Interviewer: The target is UDP-N-acetylbacillosamine N-acetyltransferase from Fusobacterium perfoetens, possibly just one domain of it, and the binder is an antibody Fv.

The target sequence is: MDHDCVIADYTHISIGAHVAGTVNIGECTWIGAGAIVCNNLSICAECMIGAGALVLRNIIDSGTYIGVPAKLKE

The starting design is: VH: EVQLVQSGAEVKKPGDSLKISCKGSGYNFTYSLTGWVRQKPGKGLEWMGIIYPEYDVTRYSPSSLGQVSISVDKSISTAYLQWSSLKASDTAMYYCARIEFDPDDEDDTNGFQYWGQGTLVTVSS VL: QSVLTQPPSVSAAPGQKVTISCSGSNSNIGLYEVSWYQQLPETAPKLLIYENNKRPSGIPDRFSGSKSGTSATLGITGLQTGDEADYYCGTDDSESPAYVFGTGTKVTVL

What is the site like?

Designer: It consists of loops that mix small, hydrophobic, polar and charged residues. Every structure and outcome here is computed, not measured. H: and L: mark the binder's heavy and light chains, target residues have no prefix, and numbering is sequential along each chain.

Interviewer: Suppose the first round introduces H:Y55H in CDR-H2. What happens to binding?

Designer: Probably little change, so the start remains the running best. Histidine offers a smaller polar ring, but neither version settles on the target reliably enough to compare contacts.

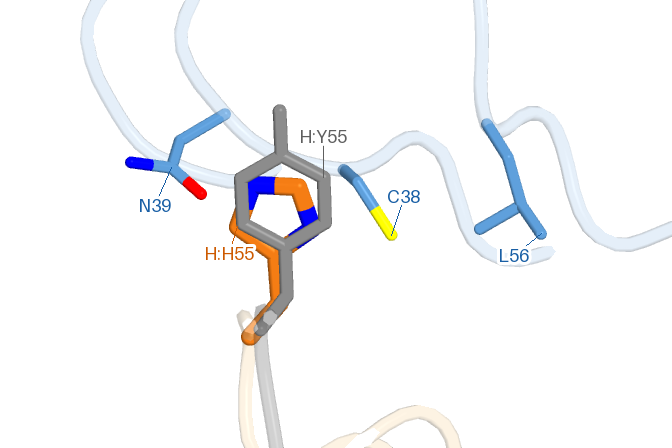
H:Y55H, with the old side chain in gray, the new one in orange and target residues C38, N39 and L56 in blue. These views use one predicted model apiece and draw its polar contacts as dashes; the text goes by what most predictions agree on, which may be fewer bonds.

Interviewer: Does H:L33T, in CDR-H1, sacrifice binding strength?

Designer: Yes, predicted strength falls. Threonine is shorter and more polar than leucine, so lost hydrophobic surface may matter, though no dependable pose supports that guess.

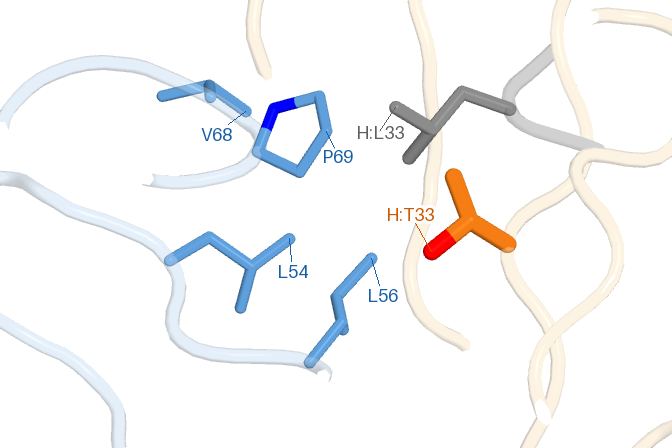
H:L33T with target residues L54, L56, V68 and P69.

Interviewer: What is expected of H:L33W together with H:V57I and H:R59S in CDR-H2?

Designer: Probably diminished binding. Two hydrophobic side chains grow and a positive charge disappears, but the placement is uncertain and no single mutation can be blamed.

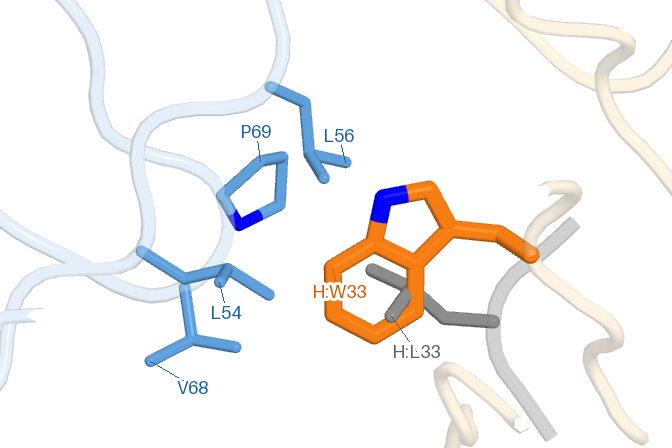
H:L33W with target residues L54, L56, V68 and P69.

Interviewer: Does H:Y52F, in CDR-H2, weaken or strengthen the grip?

Designer: Neither, the predicted grip is essentially unchanged. The ring stays and the hydroxyl goes, apparently at little cost in a design that has no settled pose.

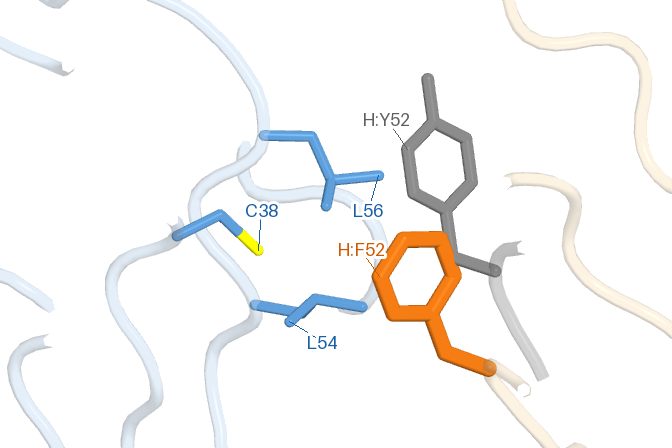
H:Y52F with target residues C38, L54 and L56.

Interviewer: What happens to binding with H:P103D in CDR-H3, L:L31I in CDR-L1 and L:P97R in CDR-L3?

Designer: It likely stays put. Trading rigid prolines for charged residues and leucine for its isomer leaves the binder's position unresolved.

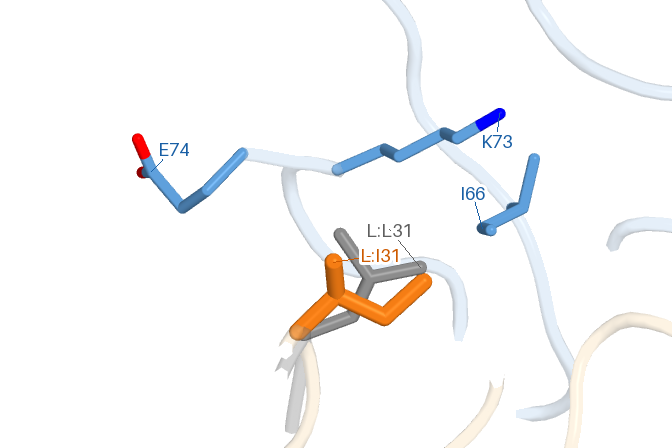
L:L31I with target residues I66, K73 and E74, the old binder laid onto the new pose.

Interviewer: How would you categorise H:Y52I, H:Y55W and H:V57L together?

Designer: Affinity-neutral, by prediction. They redistribute hydrophobic bulk across CDR-H2, but yield no trustworthy contacts to interpret.

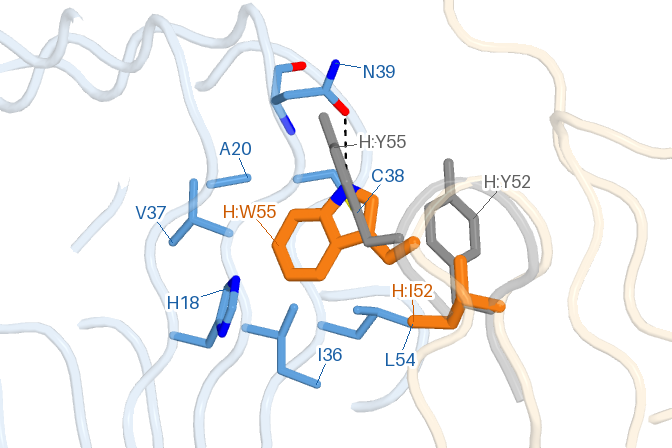
H:Y55W and H:Y52I with target residues including I36, C38, N39 and L54, the old binder laid onto the new pose.

Interviewer: Suppose H:Y52E goes in alone. What happens?

Designer: Binding would probably weaken, and the start is still the running best. Phenylalanine is tolerated here, as is isoleucine in combination, so the position may prefer a hydrophobic side chain to a charge. There is no reliable pose to confirm that.

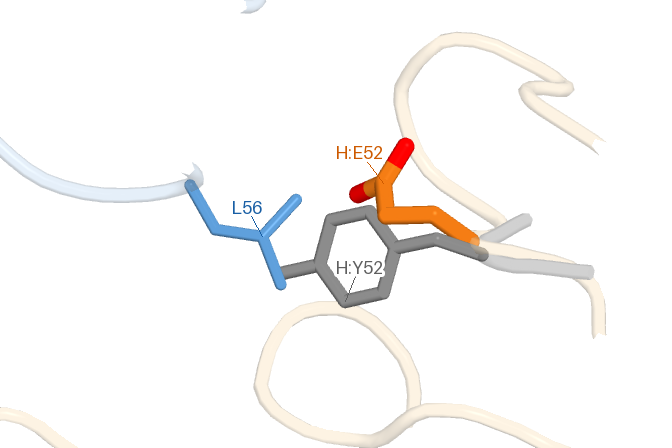
H:Y52E with target residue L56.

Interviewer: Does L:P97F, in CDR-L3, sacrifice binding strength?

Designer: No, predicted strength improves, and this becomes the running best. The binder now takes a credible pose, with L:F97 lying against G34, A51 and G52. Such small residues leave the backbone accessible, which plausibly suits a flat ring. Removing proline seems insufficient, since the combination containing L:P97R brings no gain.

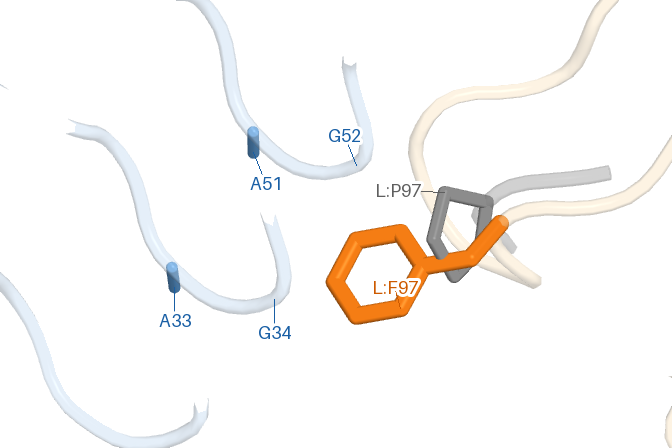
L:P97F with target residues A33, G34, A51 and G52.

Interviewer: On that background, what is expected of H:N110Q in CDR-H3, L:N53S in CDR-L2 and L:E95S in CDR-L3?

Designer: Probably unchanged binding, so none is kept. H:N110 grazes K71, and the longer glutamine only grazes P69 and K71. Neither light-chain position engages the target consistently, before or after.

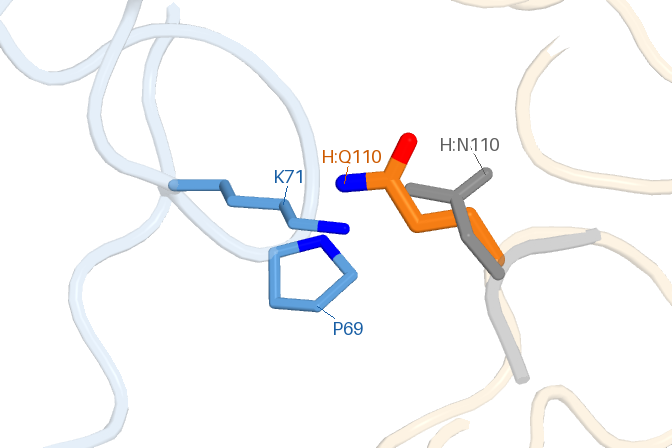
H:N110Q with target residues P69 and K71.

Interviewer: Do H:Y52L, H:R59N and H:P103L weaken or strengthen the grip?

Designer: They weaken it greatly in the prediction, and the pose becomes unreliable. In the running best, H:Y52 rests on L56, H:R59 hydrogen-bonds to the backbone of G34 and G52, and H:P103 brushes R57. Asparagine may be too short to replace arginine's bonds, though the lost ring or proline could also contribute.

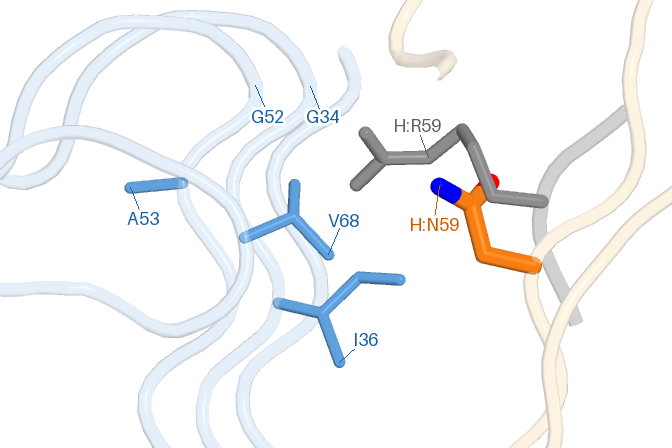
H:R59N with target residues G34, I36, G52, A53 and V68.

Interviewer: What happens with H:D105S and H:F112Y in CDR-H3, plus L:D92F in CDR-L3?

Designer: Binding likely goes up, and all three join the running best. L:D92 only skims G67 and V68, whereas phenylalanine packs against G52 and V68, a nonpolar patch that should suit a ring better than a carboxylate. H:S105 turns a glancing contact with R57 into a backbone hydrogen bond. H:F112Y has no lasting contact either way, and L:L31 loses its packing on I66. The credit belongs to the set.

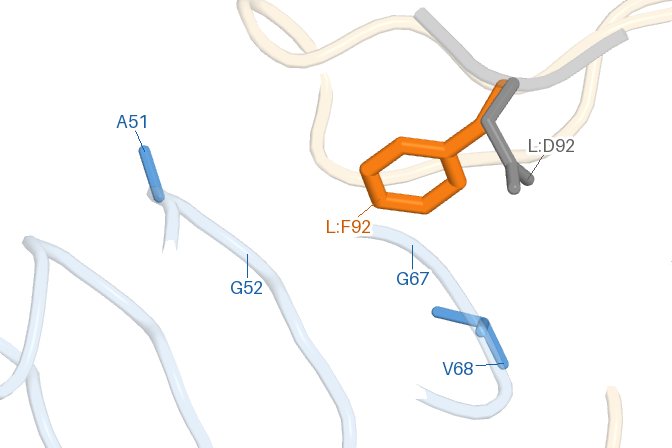
L:D92F with target residues A51, G52, G67 and V68.

Interviewer: How would you categorise H:N110Q, now on its own?

Designer: Affinity-enhancing, as modelled, and it is carried forward. Asparagine merely brushes V68 and K71, while glutamine hydrogen-bonds to the backbone of I66 and P69 and leans on K71. H:P103 also gains a backbone hydrogen bond to R57. The extra methylene seems to bring the amide within reach. Its earlier neutral round has a different background and accompanying mutations, so the benefit apparently depends on context.

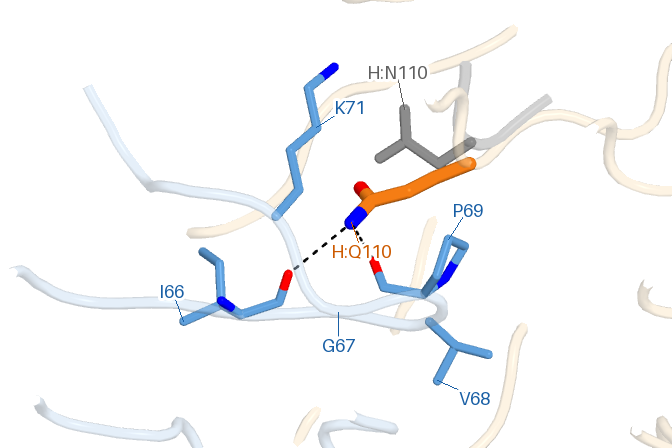
H:N110Q with target residues I66, G67, V68, P69 and K71.

Interviewer: Suppose H:Y52F, H:R59K and L:F92V are introduced. What happens?

Designer: Binding would probably weaken sharply, with no dependable pose left. At stake are H:Y52 on L56, H:R59's bonds to the G34 and G52 backbone, and L:F92 on G52 and V68. Lysine keeps the charge but lacks arginine's flat array of donors, and valine covers less than a ring. Those are the likelier causes, although H:Y52F is known to be neutral only in the starting design.

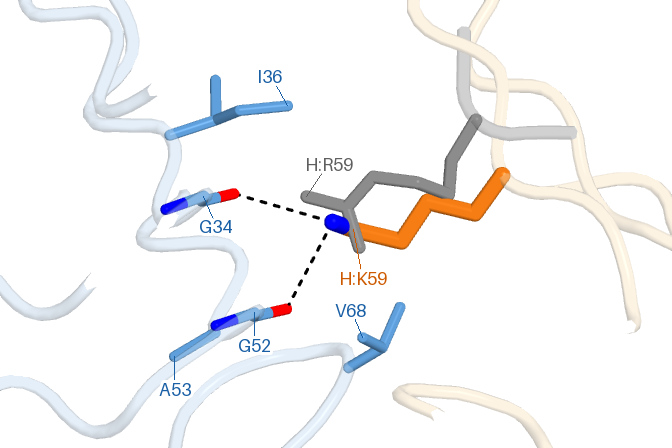
H:R59K with target residues G34, I36, G52, A53 and V68.

Interviewer: Does H:T34I in CDR-H1, with H:D108N and H:G111A in CDR-H3, sacrifice strength?

Designer: No, computed strength improves, making this the running best. H:D108 has a salt bridge with R57 and packs against P69, while asparagine instead makes a backbone hydrogen bond to K71. H:V57 gains packing on L54, and H:P103 loses its bond to R57. That trade doesn't clearly explain the gain. H:T34I and H:G111A have no persistent target contacts before or after, but might help shape their loops.

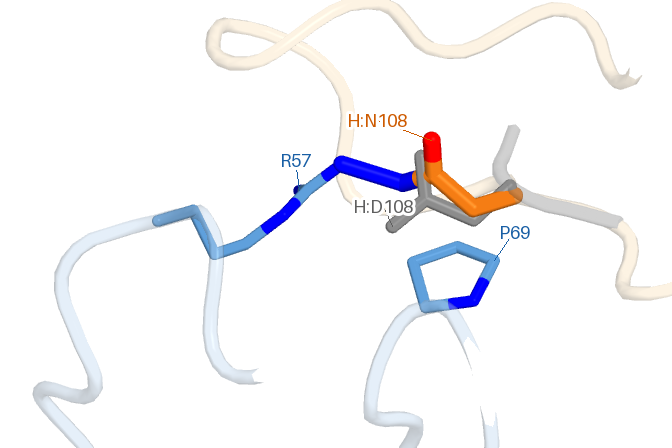
H:D108N with target residues R57 and P69.

Interviewer: What is expected of H:Y55E and L:F92N, together with L:E33S in CDR-L1?

Designer: Probably diminished binding, so they are dropped. L:S33 gives up glutamate's packing and salt bridge with K71, and L:N92 only skims G67 and V68, losing the ring's packing. H:E55 stays against C38 and N39, hydrogen-bonding to N39 instead of N40. Elsewhere, H:L33 gains packing and H:E106 forms a salt bridge with R57, but H:V57, H:F101 and H:Q110 lose contacts. The light-chain losses plausibly matter, though neither is isolated.

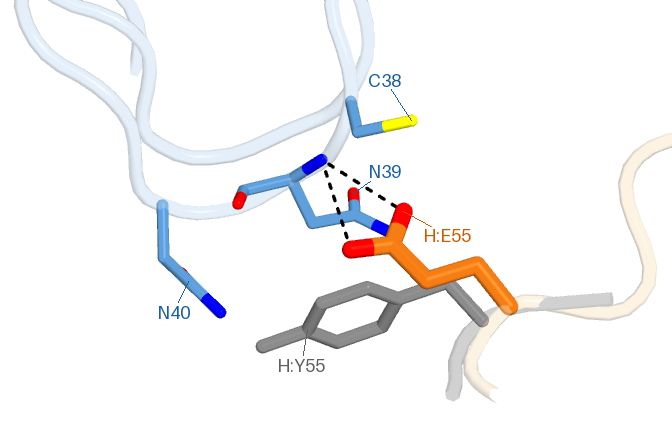
H:Y55E with target residues C38, N39 and N40.

Interviewer: Does H:Y55F alone weaken or strengthen the grip?

Designer: It weakens the predicted grip greatly. Tyrosine lies against C38 and N39 and hydrogen-bonds to N40. Without the hydroxyl, the pose shifts and the ring sits on H18, A20 and I36. Despite some new packing, H:L33 leaves P69, H:Y52 leaves L56 and H:V57 leaves L54, while H:E54 approaches the like-charged D2. A polar bond here may hold the pose, which fits glutamate staying in place. The neutral histidine and tryptophan rounds have no settled pose to lose.

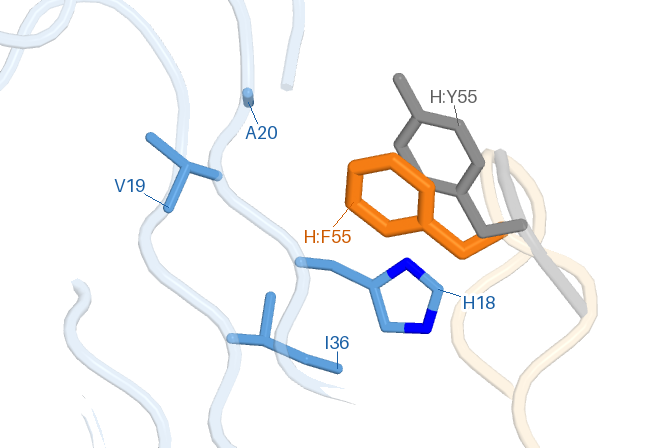
H:Y55F with target residues H18, V19, A20 and I36, the old binder laid onto the new pose.

Interviewer: What happens with H:S105D, H:E106D and H:Q110E, all in CDR-H3?

Designer: Binding likely goes down, and the running best stands. H:E110 still touches V68 but loses the bonds to the I66 and P69 backbone, presumably because a carboxylate cannot donate to carbonyls. H:D105 loses the backbone bond to R57. H:D106 avoids glutamate's closeness to the negative D61, yet only grazes R57 and K71. Packing of H:V57 on L54 and L:E33 on K71 also disappears.

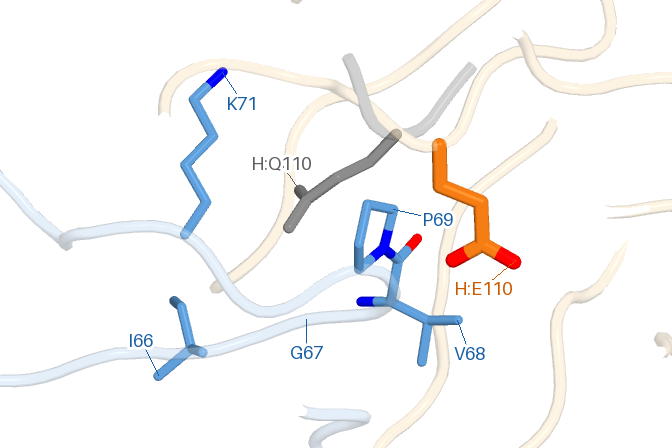
H:Q110E with target residues I66, G67, V68, P69 and K71.

Interviewer: How would you categorise H:R59I, combined with H:I99V and H:N108Q in CDR-H3?

Designer: Strongly affinity-reducing, by prediction, and the binder can no longer be placed with confidence. Isoleucine's side chain cannot reproduce H:R59's bonds to G34 and G52. Lengthening H:N108 may disturb its backbone bond to K71, while H:I99 has only faint contact with V68 and P69 to lose. Every round replacing H:R59 fares worse, which implicates the arginine, although it never changes alone.

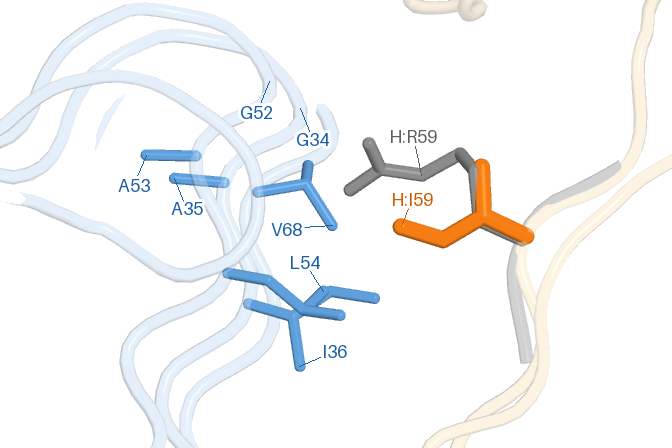
H:R59I with target residues including G34, I36, G52 and L54, the variant laid onto the earlier design's pose.

Interviewer: Which design is best overall?

Designer: The one from round fourteen, carrying H:T34I, H:D105S, H:D108N, H:N110Q, H:G111A, H:F112Y, L:D92F and L:P97F. It is predicted to bind far better than the start, with moderate confidence in the modelled interface.

Its sequence is: VH: EVQLVQSGAEVKKPGDSLKISCKGSGYNFTYSLIGWVRQKPGKGLEWMGIIYPEYDVTRYSPSSLGQVSISVDKSISTAYLQWSSLKASDTAMYYCARIEFDPDSEDNTQAYQYWGQGTLVTVSS VL: QSVLTQPPSVSAAPGQKVTISCSGSNSNIGLYEVSWYQQLPETAPKLLIYENNKRPSGIPDRFSGSKSGTSATLGITGLQTGDEADYYCGTFDSESFAYVFGTGTKVTVL

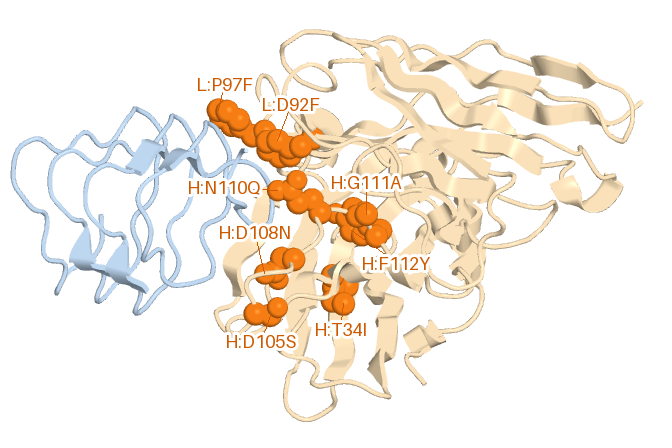
The whole final complex, with the target in pale blue, the binder in pale orange and side chains that differ from the start as orange spheres.

Interviewer: What does this target want from a binder?

Designer: The predictions favor aromatic rings against its small and nonpolar residues: L:F97 on A33, G34, A51 and G52, and L:F92 on G52 and V68. Hydrophobic H:L33, H:Y52 and H:F101 gather around L56, while H:V57 covers I36 and L54.

They also favor well-placed hydrogen bonds: arginine at H:59 to the G34 and G52 backbone, glutamine at H:110 to the I66 and P69 backbone, and tyrosine at H:55 to N40. Neutral H:S105 and H:N108 add backbone bonds to R57 and K71, and acidic L:E33 and L:E51 pair with K71. Single mutations support L:F97, H:Q110 and H:Y55 most directly, whereas the case for H:R59 and L:F92 rests on combinations.

The predictions argue against removing the H:Y55 hydroxyl, putting threonine at H:33 or putting glutamate at H:52. With less certainty about each mutation, they also disfavor replacing H:R59, even with lysine, shrinking L:F92, removing the L:E33 charge, or placing acids at H:105 and H:110, however inviting the nearby R57 and K71 look.